# Side-chain replacements in a minibinder against an Amycolatopsis helix-turn-helix regulator

The target was a helix-turn-helix transcriptional regulator from Amycolatopsis.

Target sequence: MPSTPRAANRAPRLRQPISAPTGDDEHLTIKEVCAVLKIARSTFSDWRDRGEAPPCTRLPNNQIRVSRLALNNWLASRLEAA

Starting binder sequence: QITLSPYFSPRLQRKALRAYRRNRRRFERLLPLNSRNLRRISRALSRALEEYADHDSDAEIEDAVRRAVRRVARAA

Modelled complex:
């Protein structure tokens, strides 16, 4: 049964994919967010003006980033009723 | 005179101000560049640049500057 530790084949134990689960959050630029959502920058800017955009983080240099986790949660919150 | 938020990196500020100056003749055709409109443009540029990164290309920054001024002109 190789699944339990999978060790022999996986020496790994940690073997388990040495890649950790994606616990680290990635911060996206607005250009990257627009690419993910397939929208124009002007569309995202309009959403921010109306308070309808995903939550944003302002850096000390006044530039805006969006946490990948926050973006995903925001998308989930906008699912239409099933 | 166009004034950007001082919190932006000096590099981003210089890029945006150069783009503004290169396009000044175009902007003069869109709206009078009087003190009131220059203040409106300054706010619009600062707000637009929040959405950019220092690594964005000169062309992207120039497009942002042109868009911001056009928004001010349409609101006039």
């Amino acid at each position: 049964m190789p699944s339990t530790p999978r060790a022999a084949n996986r020496a790994p134990r940690l073997r388990q994919p040495i890649s950790a689960p994606t616990g680290d959050d990635e911060h996206l630029t607005i250009k990257e967010v627009c690419a993910v959502l397939k929208i124009a920058r002007s569309t995202f800017s309009d959403w921010r003006d109306r308070g309808e955009a995903p939550p944003c983080t302002r850096l000390p240099n006044n530039q805006i980033r969006v946490s990948r986790l926050a973006l995903n949660n925001w998308l989930a919150s906008r699912l239409e009723a099933a | 005179q166009i004034t950007l938020s001082p919190y932006f990196s000096p590099r981003l500020q210089r890029k945006a101000l150069r783009a503004y100056r290169r396009n000044r003749r175009r902007f003069e055709r869109l709206l009078p560049l009087n003190s009131r409109n220059l203040r409106r443009i300054s706010r619009a540029l600062s707000r637009a640049l929040e959405e950019y990164a220092d690594h964005d290309s000169d062309a992207e920054i120039e497009d942002a500057v042109r868009r911001a001024v056009r928004r001010v002109a349409r609101a006039a």

All structures and outcomes described here are predictions from a structural model and have not been verified by measurement.

## Step 1: L12Y + A53L + D54N

In the starting binder, L12 in helix 1 and the loop residue A53 grazed target Q63, while neighboring D54 hydrogen-bonded to it. With L12Y + A53L + D54N, the design scored far below the start, which remained the incumbent. The variant could not be placed reliably on the target. Larger side chains may have crowded target Q63, although no single replacement could be blamed.

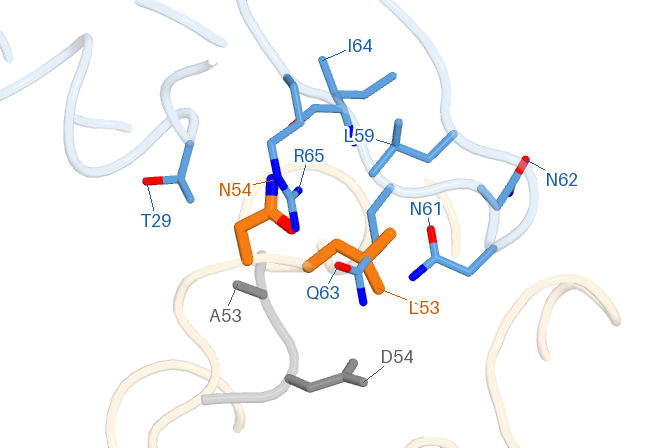
A53L and D54N overlaid on the earlier pose near target N62, Q63 and I64, with old side chains in gray, new ones in orange and target residues in blue. These views use one predicted model apiece and draw its polar contacts as dashes; a bond that most other predictions lack is treated as absent in the text.

## Step 2: Y7A + E50Q

Binder loop residue Y7 rested against target N62. E50, in helix 2, formed salt bridges with target R48 and R58 and a backbone-to-backbone hydrogen bond with target I64. The modelled interface improved greatly with Y7A + E50Q, and this design became the incumbent.

A7 lay against target N61 and N62. Q50 kept the backbone bond, hydrogen-bonded to target R48 and touched target N62. A small side chain may fit the target loop more easily, and a neutral amide can still accept a hydrogen bond from arginine at a lower cost of shedding water. The contributions of the two replacements were not separated.

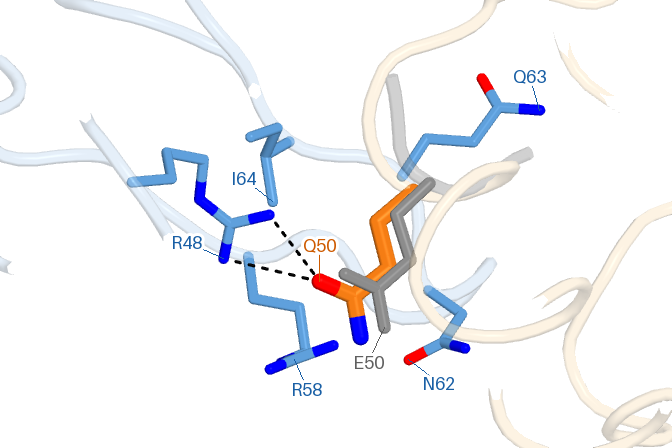
E50Q with target R48, R58, N62 and I64.

## Step 3: D56N + E60R

This step altered an acidic patch on the binder, where loop residue D56 paired with target R41, and E60 in helix 3 paired with target K31 and R41. D56N + E60R was predicted to be severely damaging and was dropped. No dependable binding mode emerged. Neutralizing one charge and reversing the other probably turned attraction to these basic target residues into repulsion.

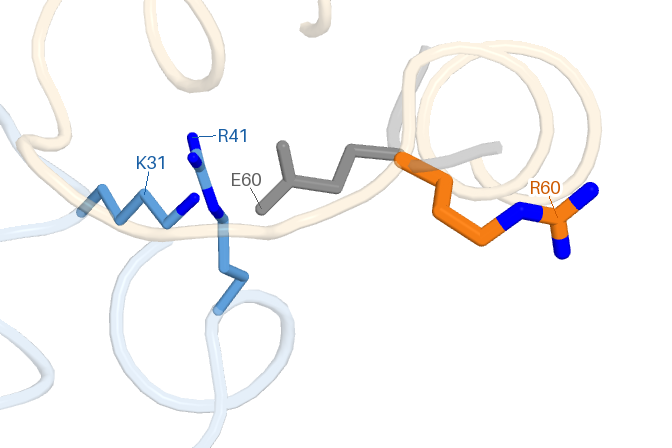
E60R overlaid on the earlier pose beside target K31 and R41.

## Step 4: F8W + E51V + E60R

Binder F8 lay against target N62 and Q63, and E60 paired with target K31 and R41. E51, in helix 2, touched target I30, hydrogen-bonded to S45, formed a salt bridge with R48 and made a backbone hydrogen bond with R41. The triple replacement was computed to be highly unfavorable, so the incumbent stood. The complex was too uncertain to assign contacts, but removing acids that faced a basic surface was a plausible cause. The effect of the larger ring at position 8 remained unknown.

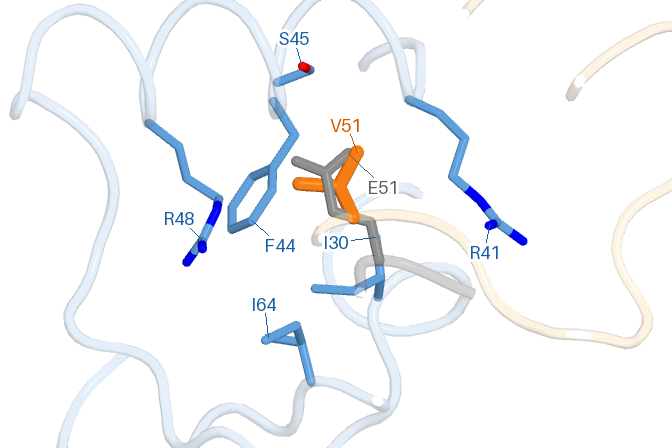
E51V among target I30, R41, S45 and R48.

## Step 5: R71Y

R71, in binder helix 3, made only glancing contact with target D46 and D49. R71Y alone scored far below the incumbent and was discarded. The model found no convincing arrangement of the two chains. Even a loosely held positive charge may have mattered near these target acids, or the rigid ring may have fitted poorly.

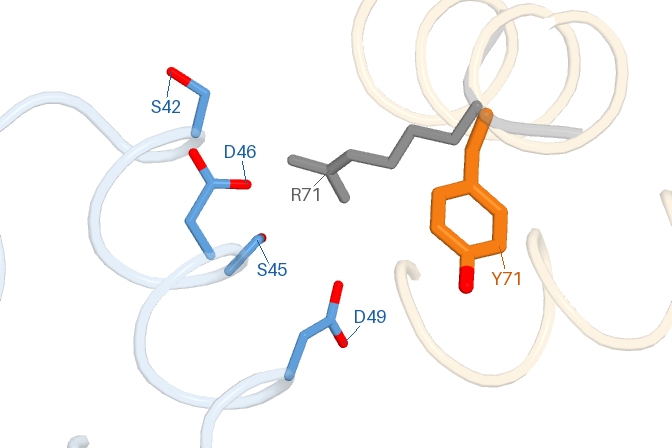
R71Y superimposed on the earlier pose near target S45, D46 and D49.

## Step 6: F8K

F8K put a flexible, charged side chain in place of the binder loop's phenyl ring, which leaned on target N62 and Q63. The variant was expected to be a much weaker binder and was not kept. Its position on the target was unresolved. The ring probably offered these target residues a flat packing surface that lysine could not supply, and it may also have shaped its own loop.

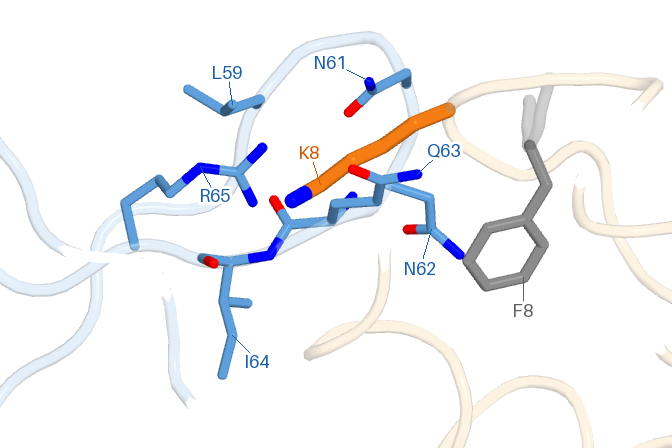
F8K laid onto the earlier pose near target N61, N62 and Q63.

## Step 7: F8T + E51A + R67K

Binder F8 adjoined target N62 and Q63, E51 engaged target I30, R41, S45 and R48, and R67 in helix 3 rested on target S42. The modelled interface deteriorated sharply with F8T + E51A + R67K, leaving the incumbent in place. No trustworthy contacts could be read. Loss of the ring and the carboxylate seemed a likelier cause than the conservative change at position 67, though this was not isolated.

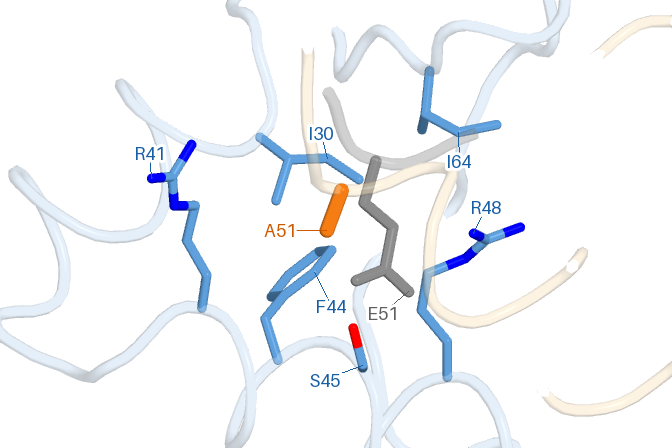
E51A with target I30, F44, S45 and R48.

## Step 8: A7R + A53D

Both replaced alanines sat in binder loops, A7 against target N61 and N62, and A53 just within reach of target Q63 and R65. A7R + A53D scored far below the incumbent and was set aside. The variant had no well-defined placement. Arginine may have been too bulky beside the target loop, or aspartate may have disturbed the binder loop following helix 2.

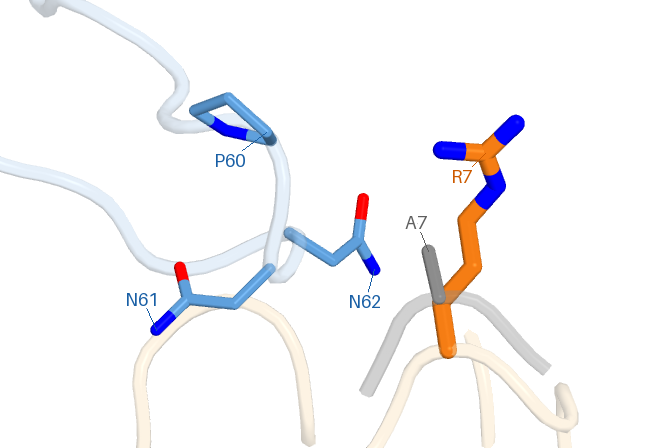
A7R beside target P60, N61 and N62.

## Step 9: A7N + F8L + Q50M

Binder A7, F8 and Q50 all touched target N62, and Q50 also hydrogen-bonded to target R48 and, through its backbone, to I64. Together the replacements were predicted to be highly damaging, and none was retained. The model did not settle on a complex. Methionine lacks glutamine's hydrogen-bonding amide and leucine lacks phenylalanine's flat face, so several interactions may have suffered at once.

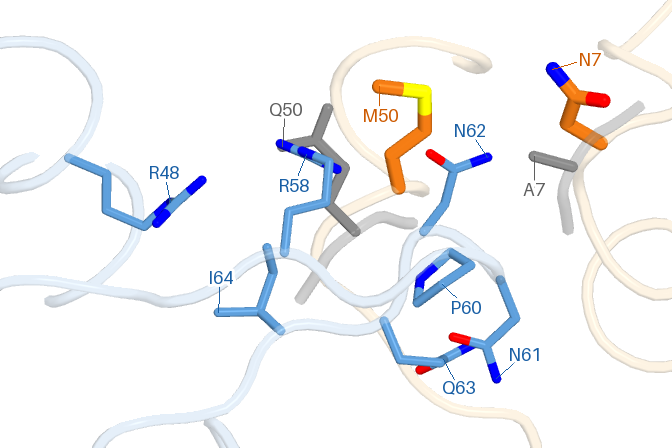
Q50M and A7N with target R48, R58, N61 and N62.

## Step 10: L49A + E51K + R71Y

L49 in binder helix 2 brushed target Q63, E51 bonded to target S45 and R48, and R71 lay at the edge of target D46 and D49. This combination was computed to be strongly unfavorable and was rejected. No reliable geometry was obtained. R71Y had already been damaging alone, and lysine at position 51 would probably have added repulsion from target R48.

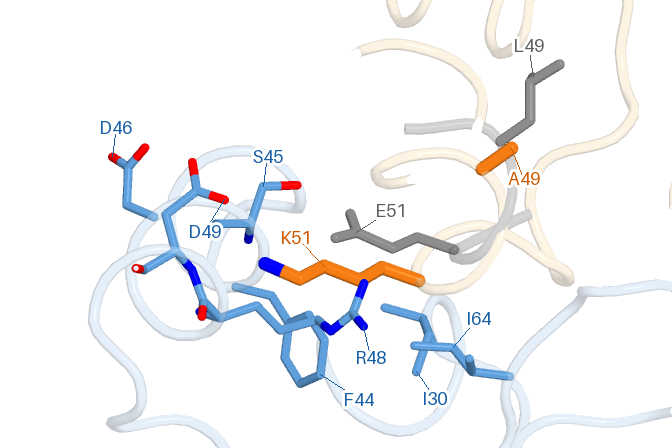
E51K and L49A overlaid on the earlier pose near target I30, S45, R48 and I64.

## Step 11: Q50Y + E51Y

Tyrosines replaced binder Q50 and E51, which held target R48 through a hydrogen bond and a salt bridge, respectively. The design scored far below the incumbent, which was retained.

Y50 lay against target R58 and N62, without the backbone bond to I64. Y51 touched target I30, F44 and S45, hydrogen-bonded to R48 and kept the backbone bond with R41. Elsewhere, binder D54 lost its hydrogen bond to target Q63, and binder E60 its salt bridge with target K31. Aromatic packing apparently did not make up for the lost polar interactions.

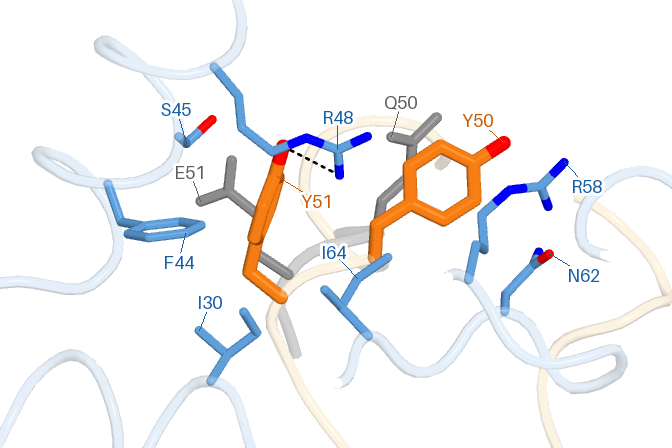
E51Y and Q50Y with target I30, F44, R48, R58 and N62.

## Step 12: R71K

R71K preserved the positive charge of a binder residue that only skimmed target D46 and D49. The replacement was predicted to be advantageous and joined Y7A + E50Q in the incumbent. K71 formed salt bridges with both target acids and a hydrogen bond to target S45. Its compact ammonium group probably fitted this patch better than arginine's broad guanidinium, while supplying the charge that tyrosine had lacked.

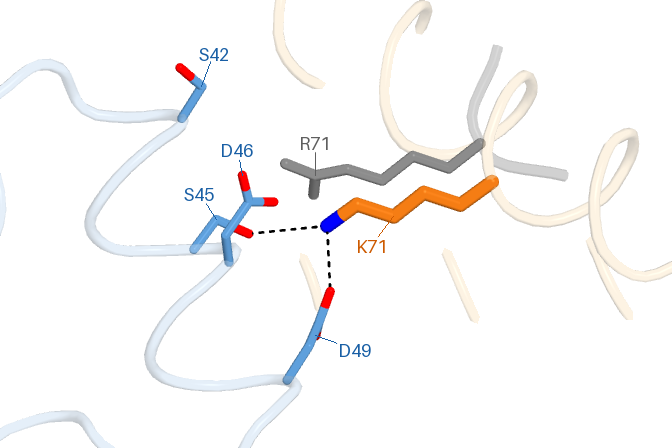
R71K with target S42, S45, D46 and D49.

## Step 13: F8M + L12H + R67S

In the new incumbent, binder F8 contacted target N62 and Q63, L12 rested against target Q63, and R67 met target S42. With F8M + L12H + R67S, the design was expected to be a far weaker binder and was not carried forward. Its binding mode was indeterminate. The result was consistent with a need for phenylalanine at position 8, although either accompanying replacement could have contributed.

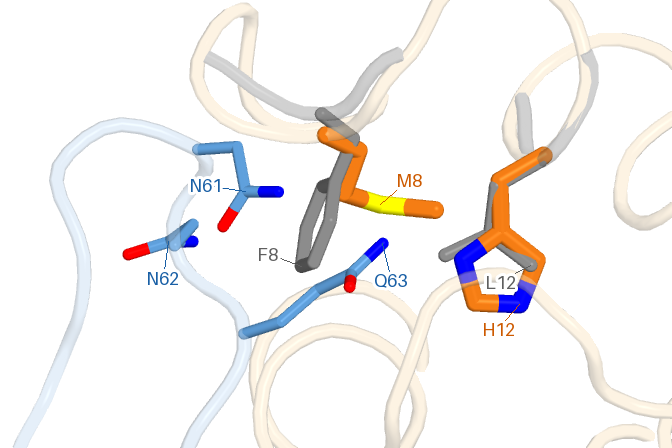
F8M and L12H superimposed on the earlier pose beside target N61, N62 and Q63.

## Step 14: E51H

E51H changed only the binder glutamate that hydrogen-bonded to target S45 and formed a salt bridge with target R48. The modelled interface deteriorated greatly, and E51 stayed.

H51 kept the surrounding packing and the backbone bond with target R41, reached target F44 and hydrogen-bonded to R48. Binder R67 gained a salt bridge with target D46, while binder F8 and L12 lost contact with target Q63. The gains apparently could not offset losing the carboxylate's bonds to target S45 and R48.

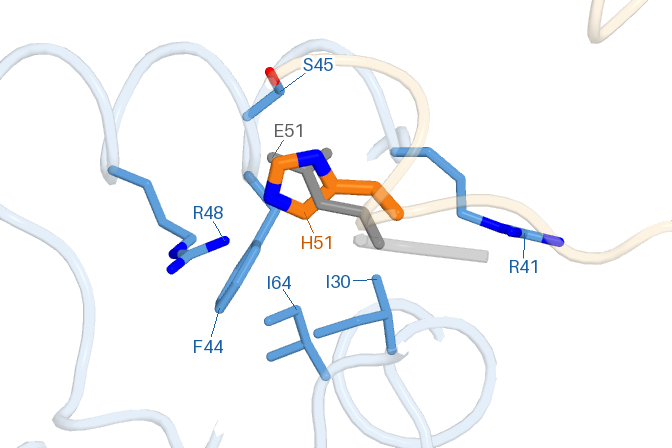
E51H among target I30, F44, S45 and R48.

## Step 15: F8I + R47F + D54Q

R47, in binder helix 2, formed a salt bridge with target D49 but sat close to the like charge of target R48. Binder F8 lay against target N62 and Q63, and D54 hydrogen-bonded to that same Q63. F8I + R47F + D54Q scored far below the incumbent and was dropped. No credible complex was available to explain the result. F8I was a reasonable suspect, since every variant lacking F8 had fared poorly.

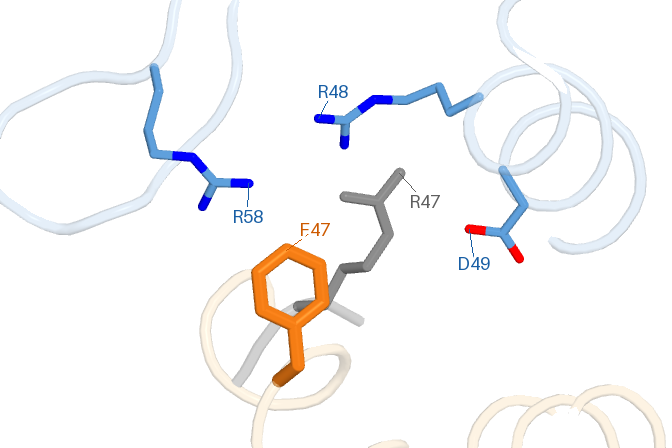
R47F near target R48, D49 and R58.

## Step 16: E51L

E51L placed a nonpolar side chain where the binder glutamate touched target I30 and bonded to target S45 and R48. It was computed to be very unfavorable, and the incumbent was unchanged.

L51 nestled against target I30, F44 and S45 and kept the backbone bond with R41, but made no side-chain polar bonds. Binder Q50 gained packing against target I64, whereas binder F8, L12 and D54 lost interactions with target Q63. As with histidine, filling the site seemed insufficient without a negative charge.

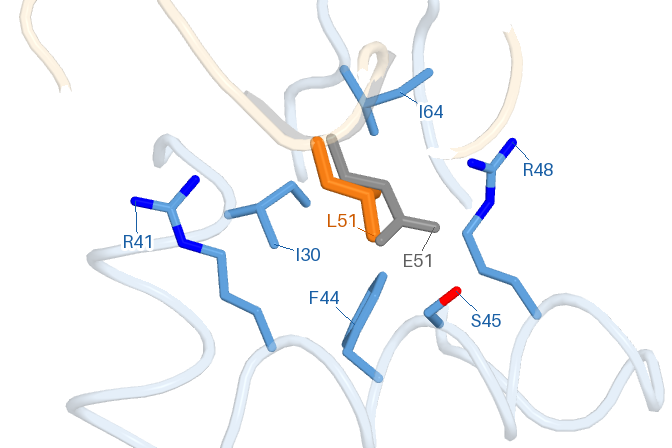
E51L with target I30, R41, F44 and S45.

## Step 17: R47F + D54P + E62A

Binder R47 paired with target D49 while lying near positively charged target R48, and D54 hydrogen-bonded to target Q63. E62, in binder helix 3, had no persistent target contact. R47F + D54P + E62A scored above the incumbent and replaced it.

F47 lay against target R48 and made a backbone hydrogen bond with it. P54 only brushed target Q63, and A62 still had no lasting contact. Binder Y52 gained a backbone hydrogen bond to target Q63, while Q50 and E51 gained packing against target I64 and F44, respectively. Binder F8 and L12 lost contact with target Q63, and K71 lost its hydrogen bond to target S45.

Phenylalanine may have relieved charge repulsion, and proline may have stiffened the loop, but no replacement could be credited individually. The presence of R47F here suggested that its partners had caused the decline in step 15.

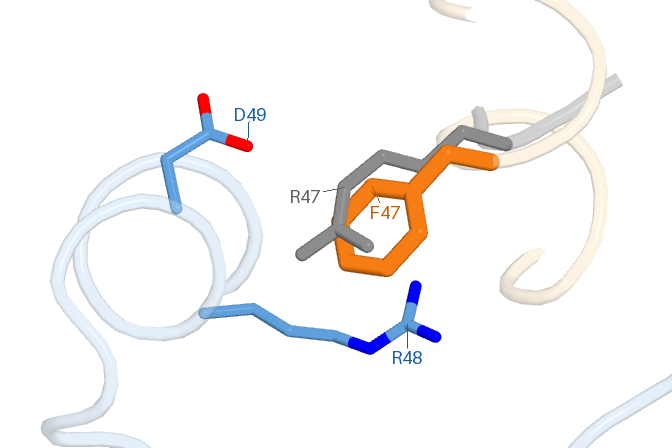
R47F beside target R48 and D49.

## Step 18: Y52Q

Binder loop residue Y52 leaned on target R41 and made a backbone hydrogen bond to target Q63. Y52Q was predicted to be severely damaging and was not adopted.

Q52 made only marginal contact with either target residue. Binder D56 switched its salt bridge from target R41 to K31, F47 lost its backbone bond to target R48, and E51 lost contact with target F44. The tyrosine ring probably steadied target R41 and helped align the neighboring interactions.

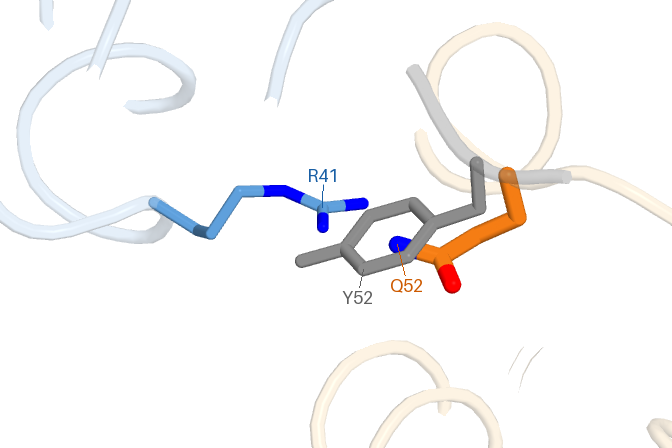
Y52Q beside target R41.

## The resulting design and the target's preferences

The best design came from step 17 and carried Y7A + R47F + E50Q + D54P + E62A + R71K. It scored far above the start, and its interface was modelled with confidence.

Final binder sequence: QITLSPAFSPRLQRKALRAYRRNRRRFERLLPLNSRNLRRISRALSFALQEYAPHDSDAEIADAVRRAVRKVARAA

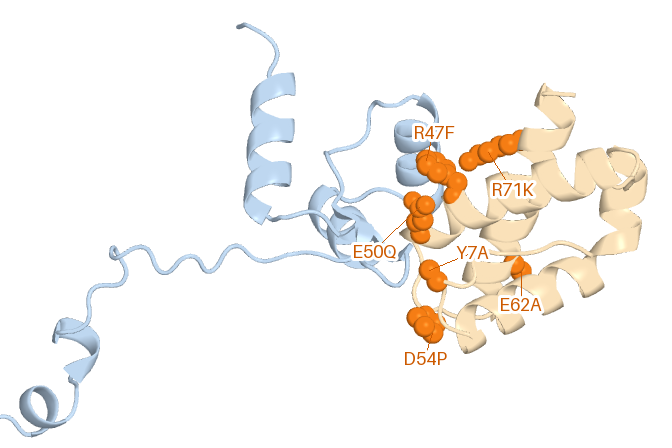
The whole final complex, with the target in pale blue, the binder in pale orange and side chains that differ from the start as orange spheres.

The predictions favored an interface centered on binder positions 50 to 52. Glutamine at 50 hydrogen-bonded to target R48 while its backbone paired with the target strand at I64. Glutamate at 51 combined packing against target I30 and F44 with bonds to S45 and R48, and tyrosine at 52 supported target R41.

Around this center, the favored binder had acids at 56 and 60 facing target R41, lysine at 71 facing target D49, and uncharged phenylalanine at 47 against target R48. Binder R67 rested on target S42. Target N62 was met by a hydrogen bond from binder S5, a small side chain at 7 and phenylalanine at 8.

Single replacements argued most directly against histidine or leucine at 51, glutamine at 52, lysine at 8 and tyrosine at 71. Evidence at 7, 47, 50, 54, 56 and 60 came only from combinations and was less certain, but it suggested avoiding positive charges opposite target K31, R41 and R48. Overall, the predictions favored matching the target's local charges and keeping the rings at 8 and 52, and disfavored trading the central polar bonds for extra packing.